Engineer: The site centres on a helix bearing a phenylalanine, with acidic residues nearby and loops and strands alongside. It belongs to TsaE, a tRNA threonylcarbamoyladenosine biosynthesis protein from an unclassified Lysobacter.

The target sequence is: MDKFLPNPEATDAFAESLARTQQSPALIWLKGDLGAGKSAFSRAYLRTLGVTGAIKSPTYTLVELYALPDGRQAAHLDLYRLAGPDDVEFLGLPDRASLHIALIEWPEQGAIALGAPDLQIELSMQGEGRDARLTAMNPAAQAWLLRAESALAAL

Our starting 90-residue minibinder is: MESRRERRLEEAKRYYEIIKQGIEQVAKNGDIAALLRLFRRVMKRALKKPSFRLLLKALFIEFLKAAANNEEAKEEIIEIYKKYKKELEE

In silico complex, binder last:
């Protein structure tokens, strides 16, 4: 699925529609160069899930964890500084059963150690906006993308 | 020569920083079992990678700090460290 996001508000709205229509625990790989909107997408996603305090960039800390209202957690990862997947075991992540979502920036540095993604989202600059290439990695993720697009169109 | 030694030190600093962040994540949750699992992973990697050994004592101290309020965990961290040192000597 290819989508044009003309402004930051459009990026936020799509992140919100994905977060509202997520039905099961998931991993999202966020690809794109510096400034492509990965952090903006991640913030909007986390806000929609009910995160209220400061949302810190994980660029230095590698991992930021957020408690969700249902007792599960959301993880926001930036793997840029990893040398490869073998380093992932040192990140101090909670058990997968406790995670509702993992939002993983720079996944090519080692995210495969966390398992296959459900969605891959590649953001790139296009004029004043962003091109988004969304790839569902399984049938449930494809249905998720369709629900998110339907939810956005109903508004 | 010099570049090999510099690469080993830079690699060791990177591992130290990654693992220190992992310790801090686990400590926020008070999850002692996760802390001990993380320390076992660190010791296991140190058997395989010489660069990991360069800052190993500094990491051991960070694990002890994270376990400061749990005597059983401190004792287990010390015991794991002793076993690691014995295995290296063999």
């Amino acid at each position: 699925m290819d989508k044009f996001l003309p402004n930051p508000e459009a990026t936020d709205a799509f992140a919100e529609s994905l977060a509202r229509t997520q039905q099961s625990p998931a991993l999202i790989w966020l690809k794109g160069d510096l400034g492509a909107g990965k952090s903006a997408f991640s913030r909007a996603y986390l806000r929609t899930l009910g995160v209220t305090g400061a949302i810190k960039s994980p660029t230095y800390t590698l991992v930021e964890l957020y408690a969700l209202p249902d007792g599960r957690q959301a993880a926001h990862l930036d793997l840029y500084r990893l040398a490869g997947p073998d380093d992932v075991e040192f990140l101090g992540l909670p058990d997968r059963a406790s995670l509702h979502i993992a939002l993983i920036e720079w996944p090519e540095q080692g995210a495969i150690a966390l398992g296959a993604p459900d969605l891959q989202i590649e953001l790139s600059m296009q004029g004043e906006g962003r091109d988004a290439r969304l790839t569902a990695m399984n049938p449930a993720a494809q249905a998720w993308l369709l629900r998110a697009e339907s939810a956005l169109a109903a508004l | 020569m010099e570049s090999r030694r510099e690469r080993r030190l830079e690699e060791a600093k990177r591992y130290y920083e990654i693992i220190k962040q992992g310790i801090e994540q686990v400590a926020k949750n008070g999850d002692i079992a996760a802390l001990l699992r993380l320390f076992r992973r660190v010791m296991k990697r140190a058997l395989k990678k010489p660069s990991f050994r360069l800052l190993l004592k500094a990491l051991f101290i960070e694990f002890l700090k994270a376990a400061a309020n749990n005597e059983e965990a401190k004792e287990e961290i010390i015991e794991i460290y002793k076993k690691y040192k014995k295995e290296l000597e063999e």

How do they meet?

Analyst: Every structure and binding change here comes from computation, not measurement. The binder's first helix runs along the target's T61 to L65 stretch and the loops around R81 and G92. Its second helix faces the target's F90 and the acidic D86, D87 and E89.

Engineer: True or false: Q25L in the binder would outperform the starting design.

Analyst: True, by a large predicted margin. Q25, on the first helix, hydrogen-bonds to the backbone of the target's V63 and rests against V63 and L65. Leucine gives up that bond, keeps the packing and also reaches G92, so this nonpolar patch seems to suit its shape. The binder's Q21 also picks up the target's Y60, and its N29 bonds to Q73. This becomes the parent sequence.

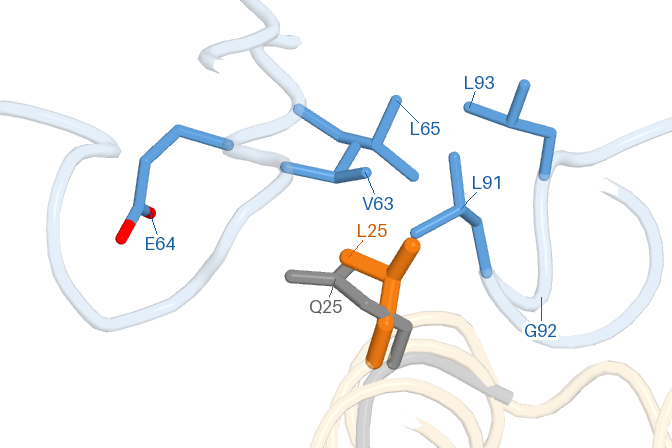
Q25L near the target's V63, L65 and G92, with the old side chain gray, the new one orange and target residues blue. Throughout, dashed lines are the polar contacts of just the one model drawn; the text follows the consensus of the predictions, so the two can differ.

Engineer: Suppose L38F were introduced. What would happen to binding?

Analyst: It is predicted to weaken. On the second helix, either side chain touches the target's F90, but the binder's R45 loses its bond to the D86 backbone, and Q21 leaves Y60. Although the binder's Y15 and I18 gain contact with F90, the bigger ring may disturb the fit around it.

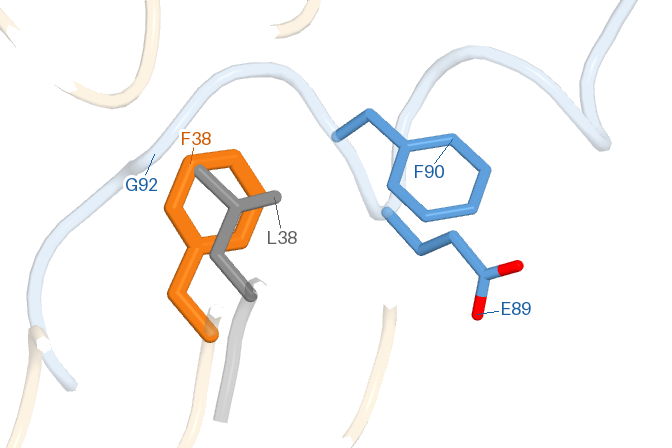
L38F beside the target's E89, F90 and G92.

Engineer: If we swap in L25N and R45I, does the binder hold on any differently?

Analyst: Yes, its predicted hold is far weaker. The short, polar asparagine only grazes the target's T61, V63 and L91. Isoleucine, on the second helix, still meets F90 but lacks arginine's bond to the D86 backbone and its salt bridge to E89. Either loss could matter.

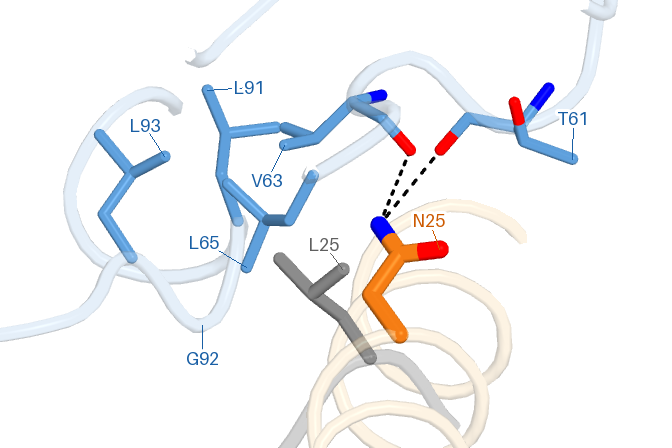
L25N among the target's T61, V63, L65 and L91.

Engineer: If Q21K were adopted, would it be worth keeping?

Analyst: No, predicted binding declines. The first-helix glutamine lies against the target's Y60 and T61, while lysine touches T61 and L62. It brings a charge without finding an acidic partner, which may be the cost.

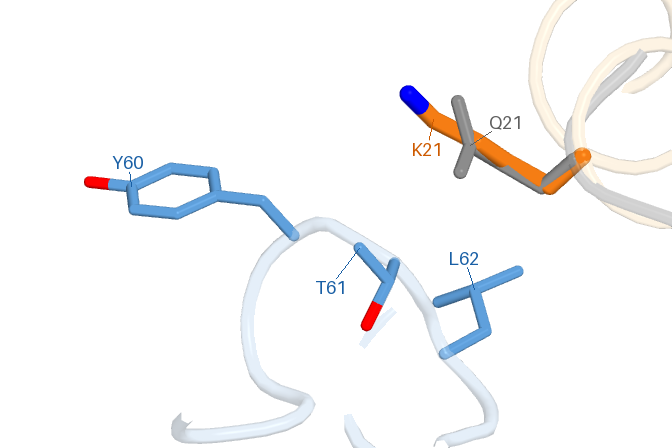
Q21K next to the target's Y60, T61 and L62.

Engineer: Does Q21R do anything to binding?

Analyst: Yes, it weakens it in the prediction. Arginine keeps only the target's T61, and the binder's N29 loses its bond to Q73. This spot seems to prefer neutral glutamine to a long, positive side chain.

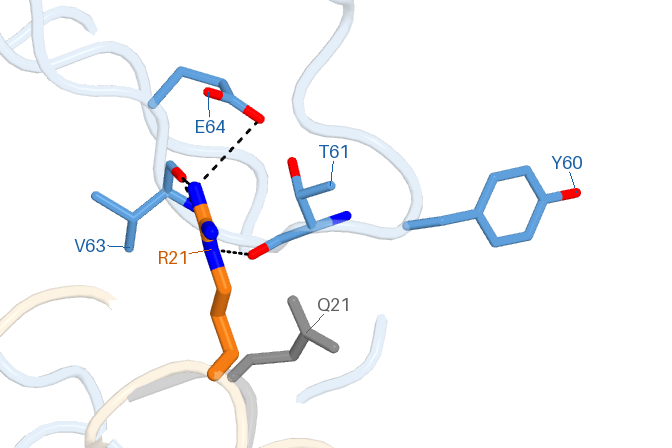
Q21R with the target's Y60, T61, V63 and E64.

Engineer: True or false: G22F would outperform the parent sequence.

Analyst: False, it is expected to do far worse. The first-helix glycine just brushes the target's F90, L91 and G92, and with phenylalanine no reliable bound arrangement emerges. The helix probably approaches too closely here to accommodate a ring.

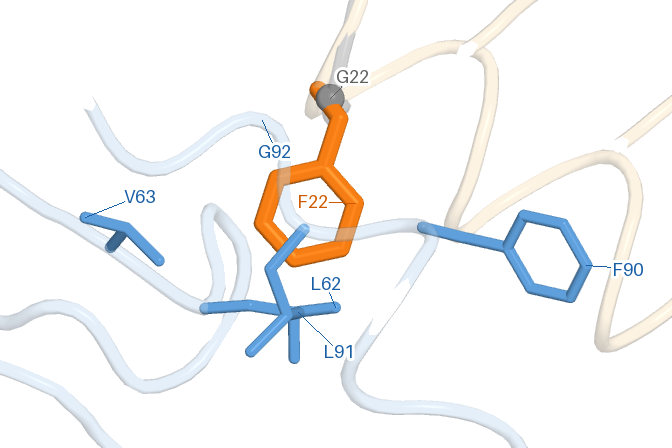
G22F laid onto the earlier design's pose, near the target's F90, L91 and G92.

Engineer: Suppose we introduce R14L with F52Y. What happens?

Analyst: Modelled binding weakens. On the first helix, R14 forms a salt bridge with the target's D87, whereas leucine only skims R81 and A83. On the third helix, tyrosine meets F90 as phenylalanine does. The binder's R45 picks up D87, but the contacts with Y60 and Q73 go. The lost bridge from position 14 is a plausible cause, though the changes aren't separated.

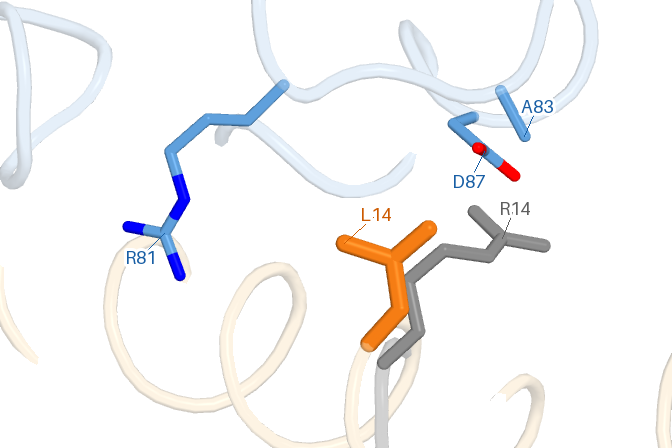
R14L near the target's R81, A83 and D87.

Engineer: With L25M and L38H swapped in, does the binder hold on differently?

Analyst: Yes, it is predicted to lose much of its hold. One leucine covers the target's V63, L65 and G92, and the other meets F90. The new design has no trustworthy placement, so I can't say whether the flexible methionine, the more polar histidine or both are responsible.

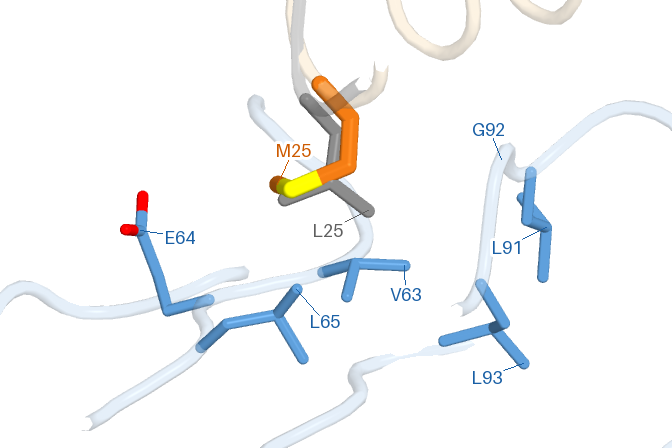
L25M beside the target's V63, L65 and G92.

Engineer: Would Q21M with G22W be worth keeping?

Analyst: No, computed binding falls sharply, and the binder's position becomes uncertain. The pair replaces the glutamine at the target's Y60 and T61 and puts the largest side chain where glycine faces F90 to G92. Crowding would fit the G22F result, but methionine's share is unknown.

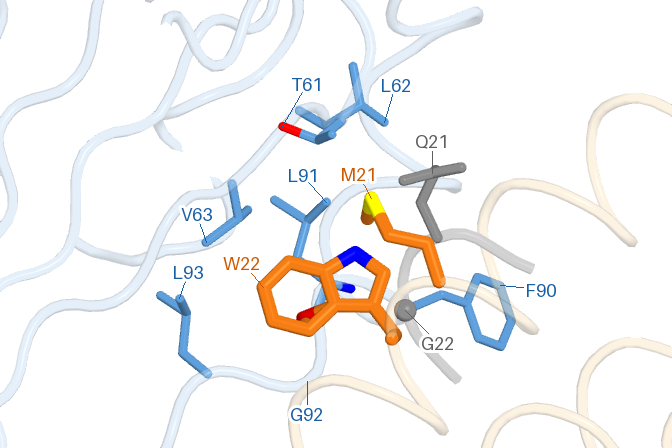
G22W and Q21M near the target's T61, L62, F90 and G92.

Engineer: Does N29R do anything to binding?

Analyst: Yes, it is predicted to strengthen it. Asparagine, far along the first helix, bonds to the target's Q73. Arginine instead hydrogen-bonds to the backbone of G92 and L93 and lies against P94. Its length and hydrogen-bond donors seem well matched to that loop's carbonyls. The parent sequence now carries Q25L and N29R.

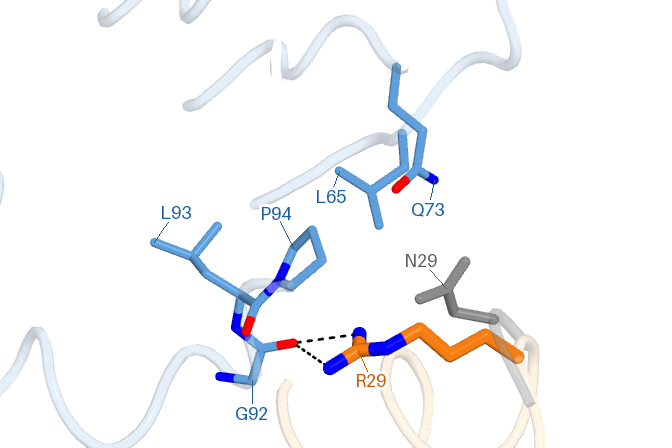
N29R with the target's Q73, G92, L93 and P94.

Engineer: True or false: L25M alone would outperform that parent sequence.

Analyst: False, its predicted binding is far poorer. Methionine touches the same target residues as leucine, V63, L65 and G92, so the local contacts don't explain the drop. Elsewhere, the binder's R14 leaves A83, Q21 leaves Y60 and R41 leaves F90. Perhaps leucine's branched shape seats the helix in a way that nonpolar character alone cannot.

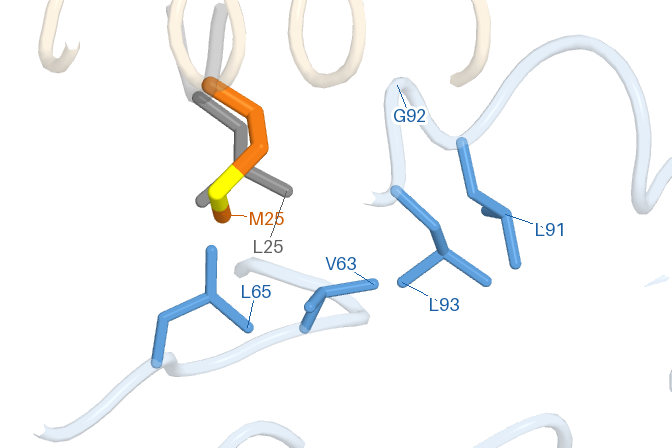
L25M against the target's V63, L65 and G92.

Engineer: Suppose G22M and R45K go in together. What then?

Analyst: Binding is expected to weaken greatly, and no dependable complex emerges. Methionine adds bulk where glycine nears the target's F90 to G92. Lysine keeps the charge facing E89 but lacks the broad tip with which arginine can also bond to D86. I suspect crowding at position 22, without being able to isolate it.

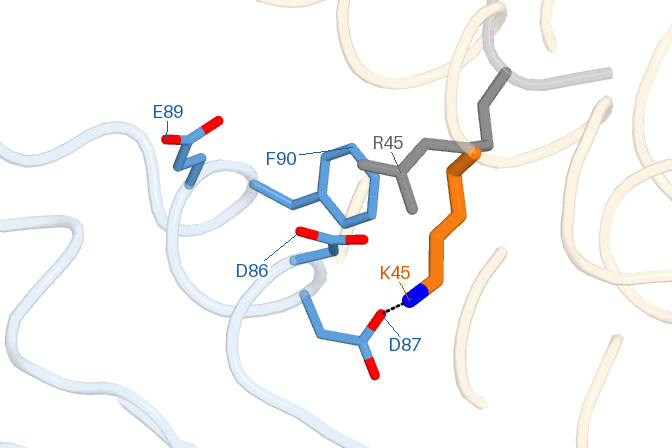
R45K near the target's D86, D87, E89 and F90.

Engineer: If we swap in R14Q, does the hold change?

Analyst: Yes, the modelled hold loosens. Arginine rests on the target's A83 and pairs with D87, while glutamine makes no lasting contact. The binder's Y15 and R45 pick up D87, apparently without compensating. Position 14 seems to need a side chain that engages this corner itself.

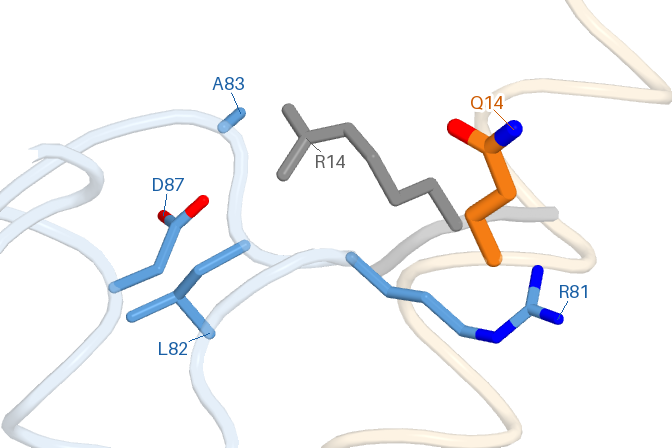
R14Q near the target's R81, A83 and D87.

Engineer: If R45Y were adopted, would it be worth keeping?

Analyst: No, predicted binding drops. Tyrosine lies against the target's E89 and F90 and hydrogen-bonds to E89, but arginine's salt bridge and its bond to the D86 backbone are gone. The binder's R41 pairs with E89 instead, and L25 slips off G92. This acidic edge appears better served by arginine.

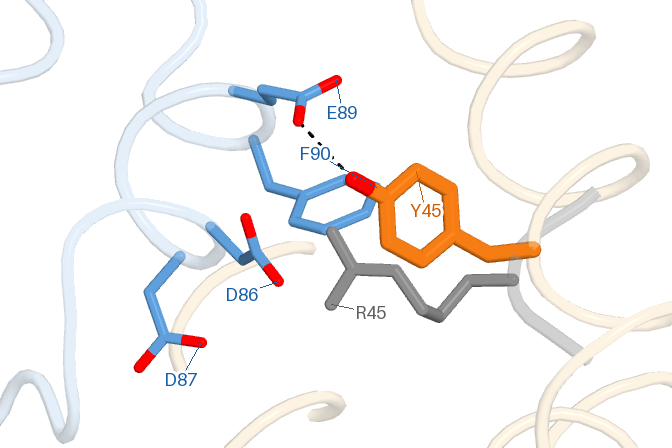
R45Y beside the target's D86, E89 and F90.

Engineer: Does R14Y with F52L do anything to binding?

Analyst: Yes, the pair strengthens predicted binding. Tyrosine replaces the salt bridge to the target's D87 with hydrogen bonds to D87 and the A83 backbone, and packs against L82, A83 and D87. Leucine at 52 loses touch with F90, while the binder's Y15 and I18 gain it and R45 pairs with D87. A ring with a polar tip plausibly suits this mixed corner, but neither change is tested alone. Both join the parent sequence.

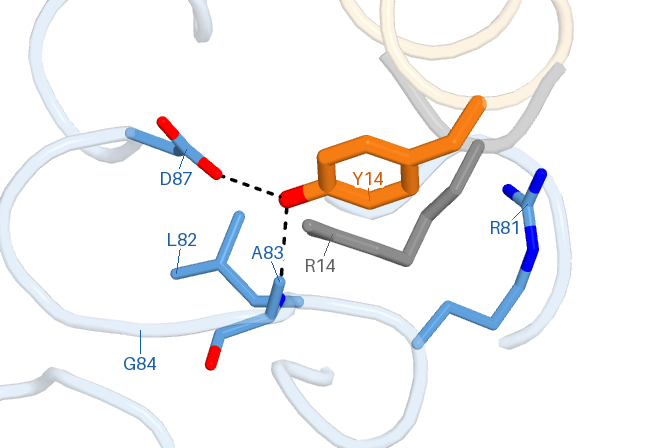
R14Y among the target's L82, A83 and D87.

Engineer: True or false: I18G would outperform the parent sequence.

Analyst: False, it falls far short in the prediction, with no convincing bound position. The first-helix isoleucine spans the target's L62, D87 and F90. Glycine presumably leaves a cavity there and may also loosen the helix.

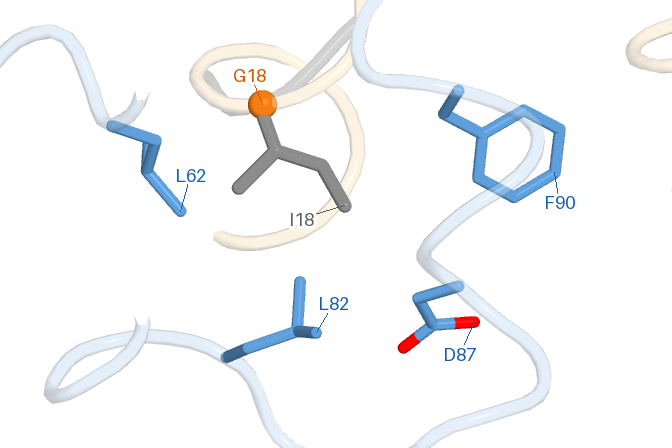
I18G laid onto the earlier design's pose, near the target's L62, D87 and F90.

Engineer: Suppose I18N were introduced. What would happen?

Analyst: Predicted binding weakens greatly. Asparagine keeps the target's L62 but loses D87 and F90. It is similar in length to isoleucine, but polar and differently branched, which suggests that the space needs nonpolar bulk.

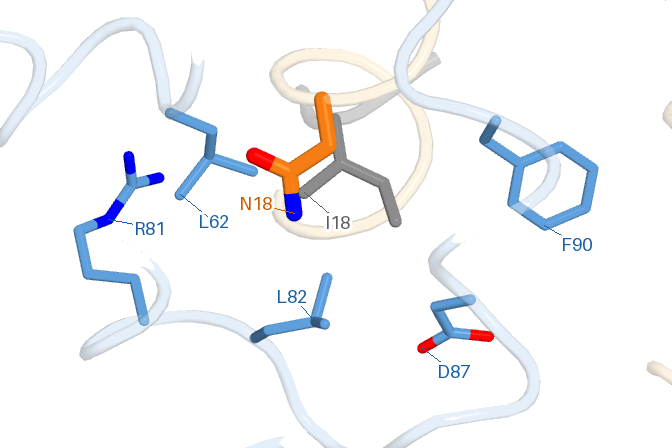
I18N with the target's L62, D87 and F90.

Engineer: Which design comes out best overall?

Analyst: The one carrying R14Y, Q25L, N29R and F52L, which is predicted to bind far better than the start and has a confidently modelled interface.

Its sequence is: MESRRERRLEEAKYYYEIIKQGIELVAKRGDIAALLRLFRRVMKRALKKPSLRLLLKALFIEFLKAAANNEEAKEEIIEIYKKYKKELEE

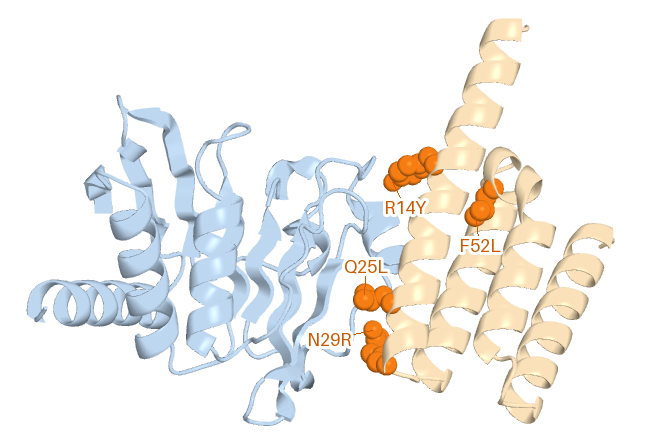
The whole final complex, with the target pale blue, the binder pale orange and side chains differing from the start as orange spheres.

Engineer: So what does this target want from a binder?

Analyst: The predictions favor a nonpolar collar around the target's F90, formed by the binder's Y15, I18, I19, L38 and V42. They favor leucine specifically at binder position 25, against V63 and L65, and glycine at 22, where room looks scarce.

Around that core, they favor arginine at 29 for the G92 to P94 loop, arginine at 45 for the acidic helix, and neutral glutamine at 21. Tyrosine at 14 suits the corner by A83 and D87, at least alongside leucine at 52. The binder's E17 also pairs with R81, and its R41 meets E89 and F90, though neither is varied.

The predictions argue against bulk at 22, glycine or asparagine at 18, methionine at 25, positive charge at 21, phenylalanine at 38, tyrosine at 45, and side chains at 14 that fail to engage the target.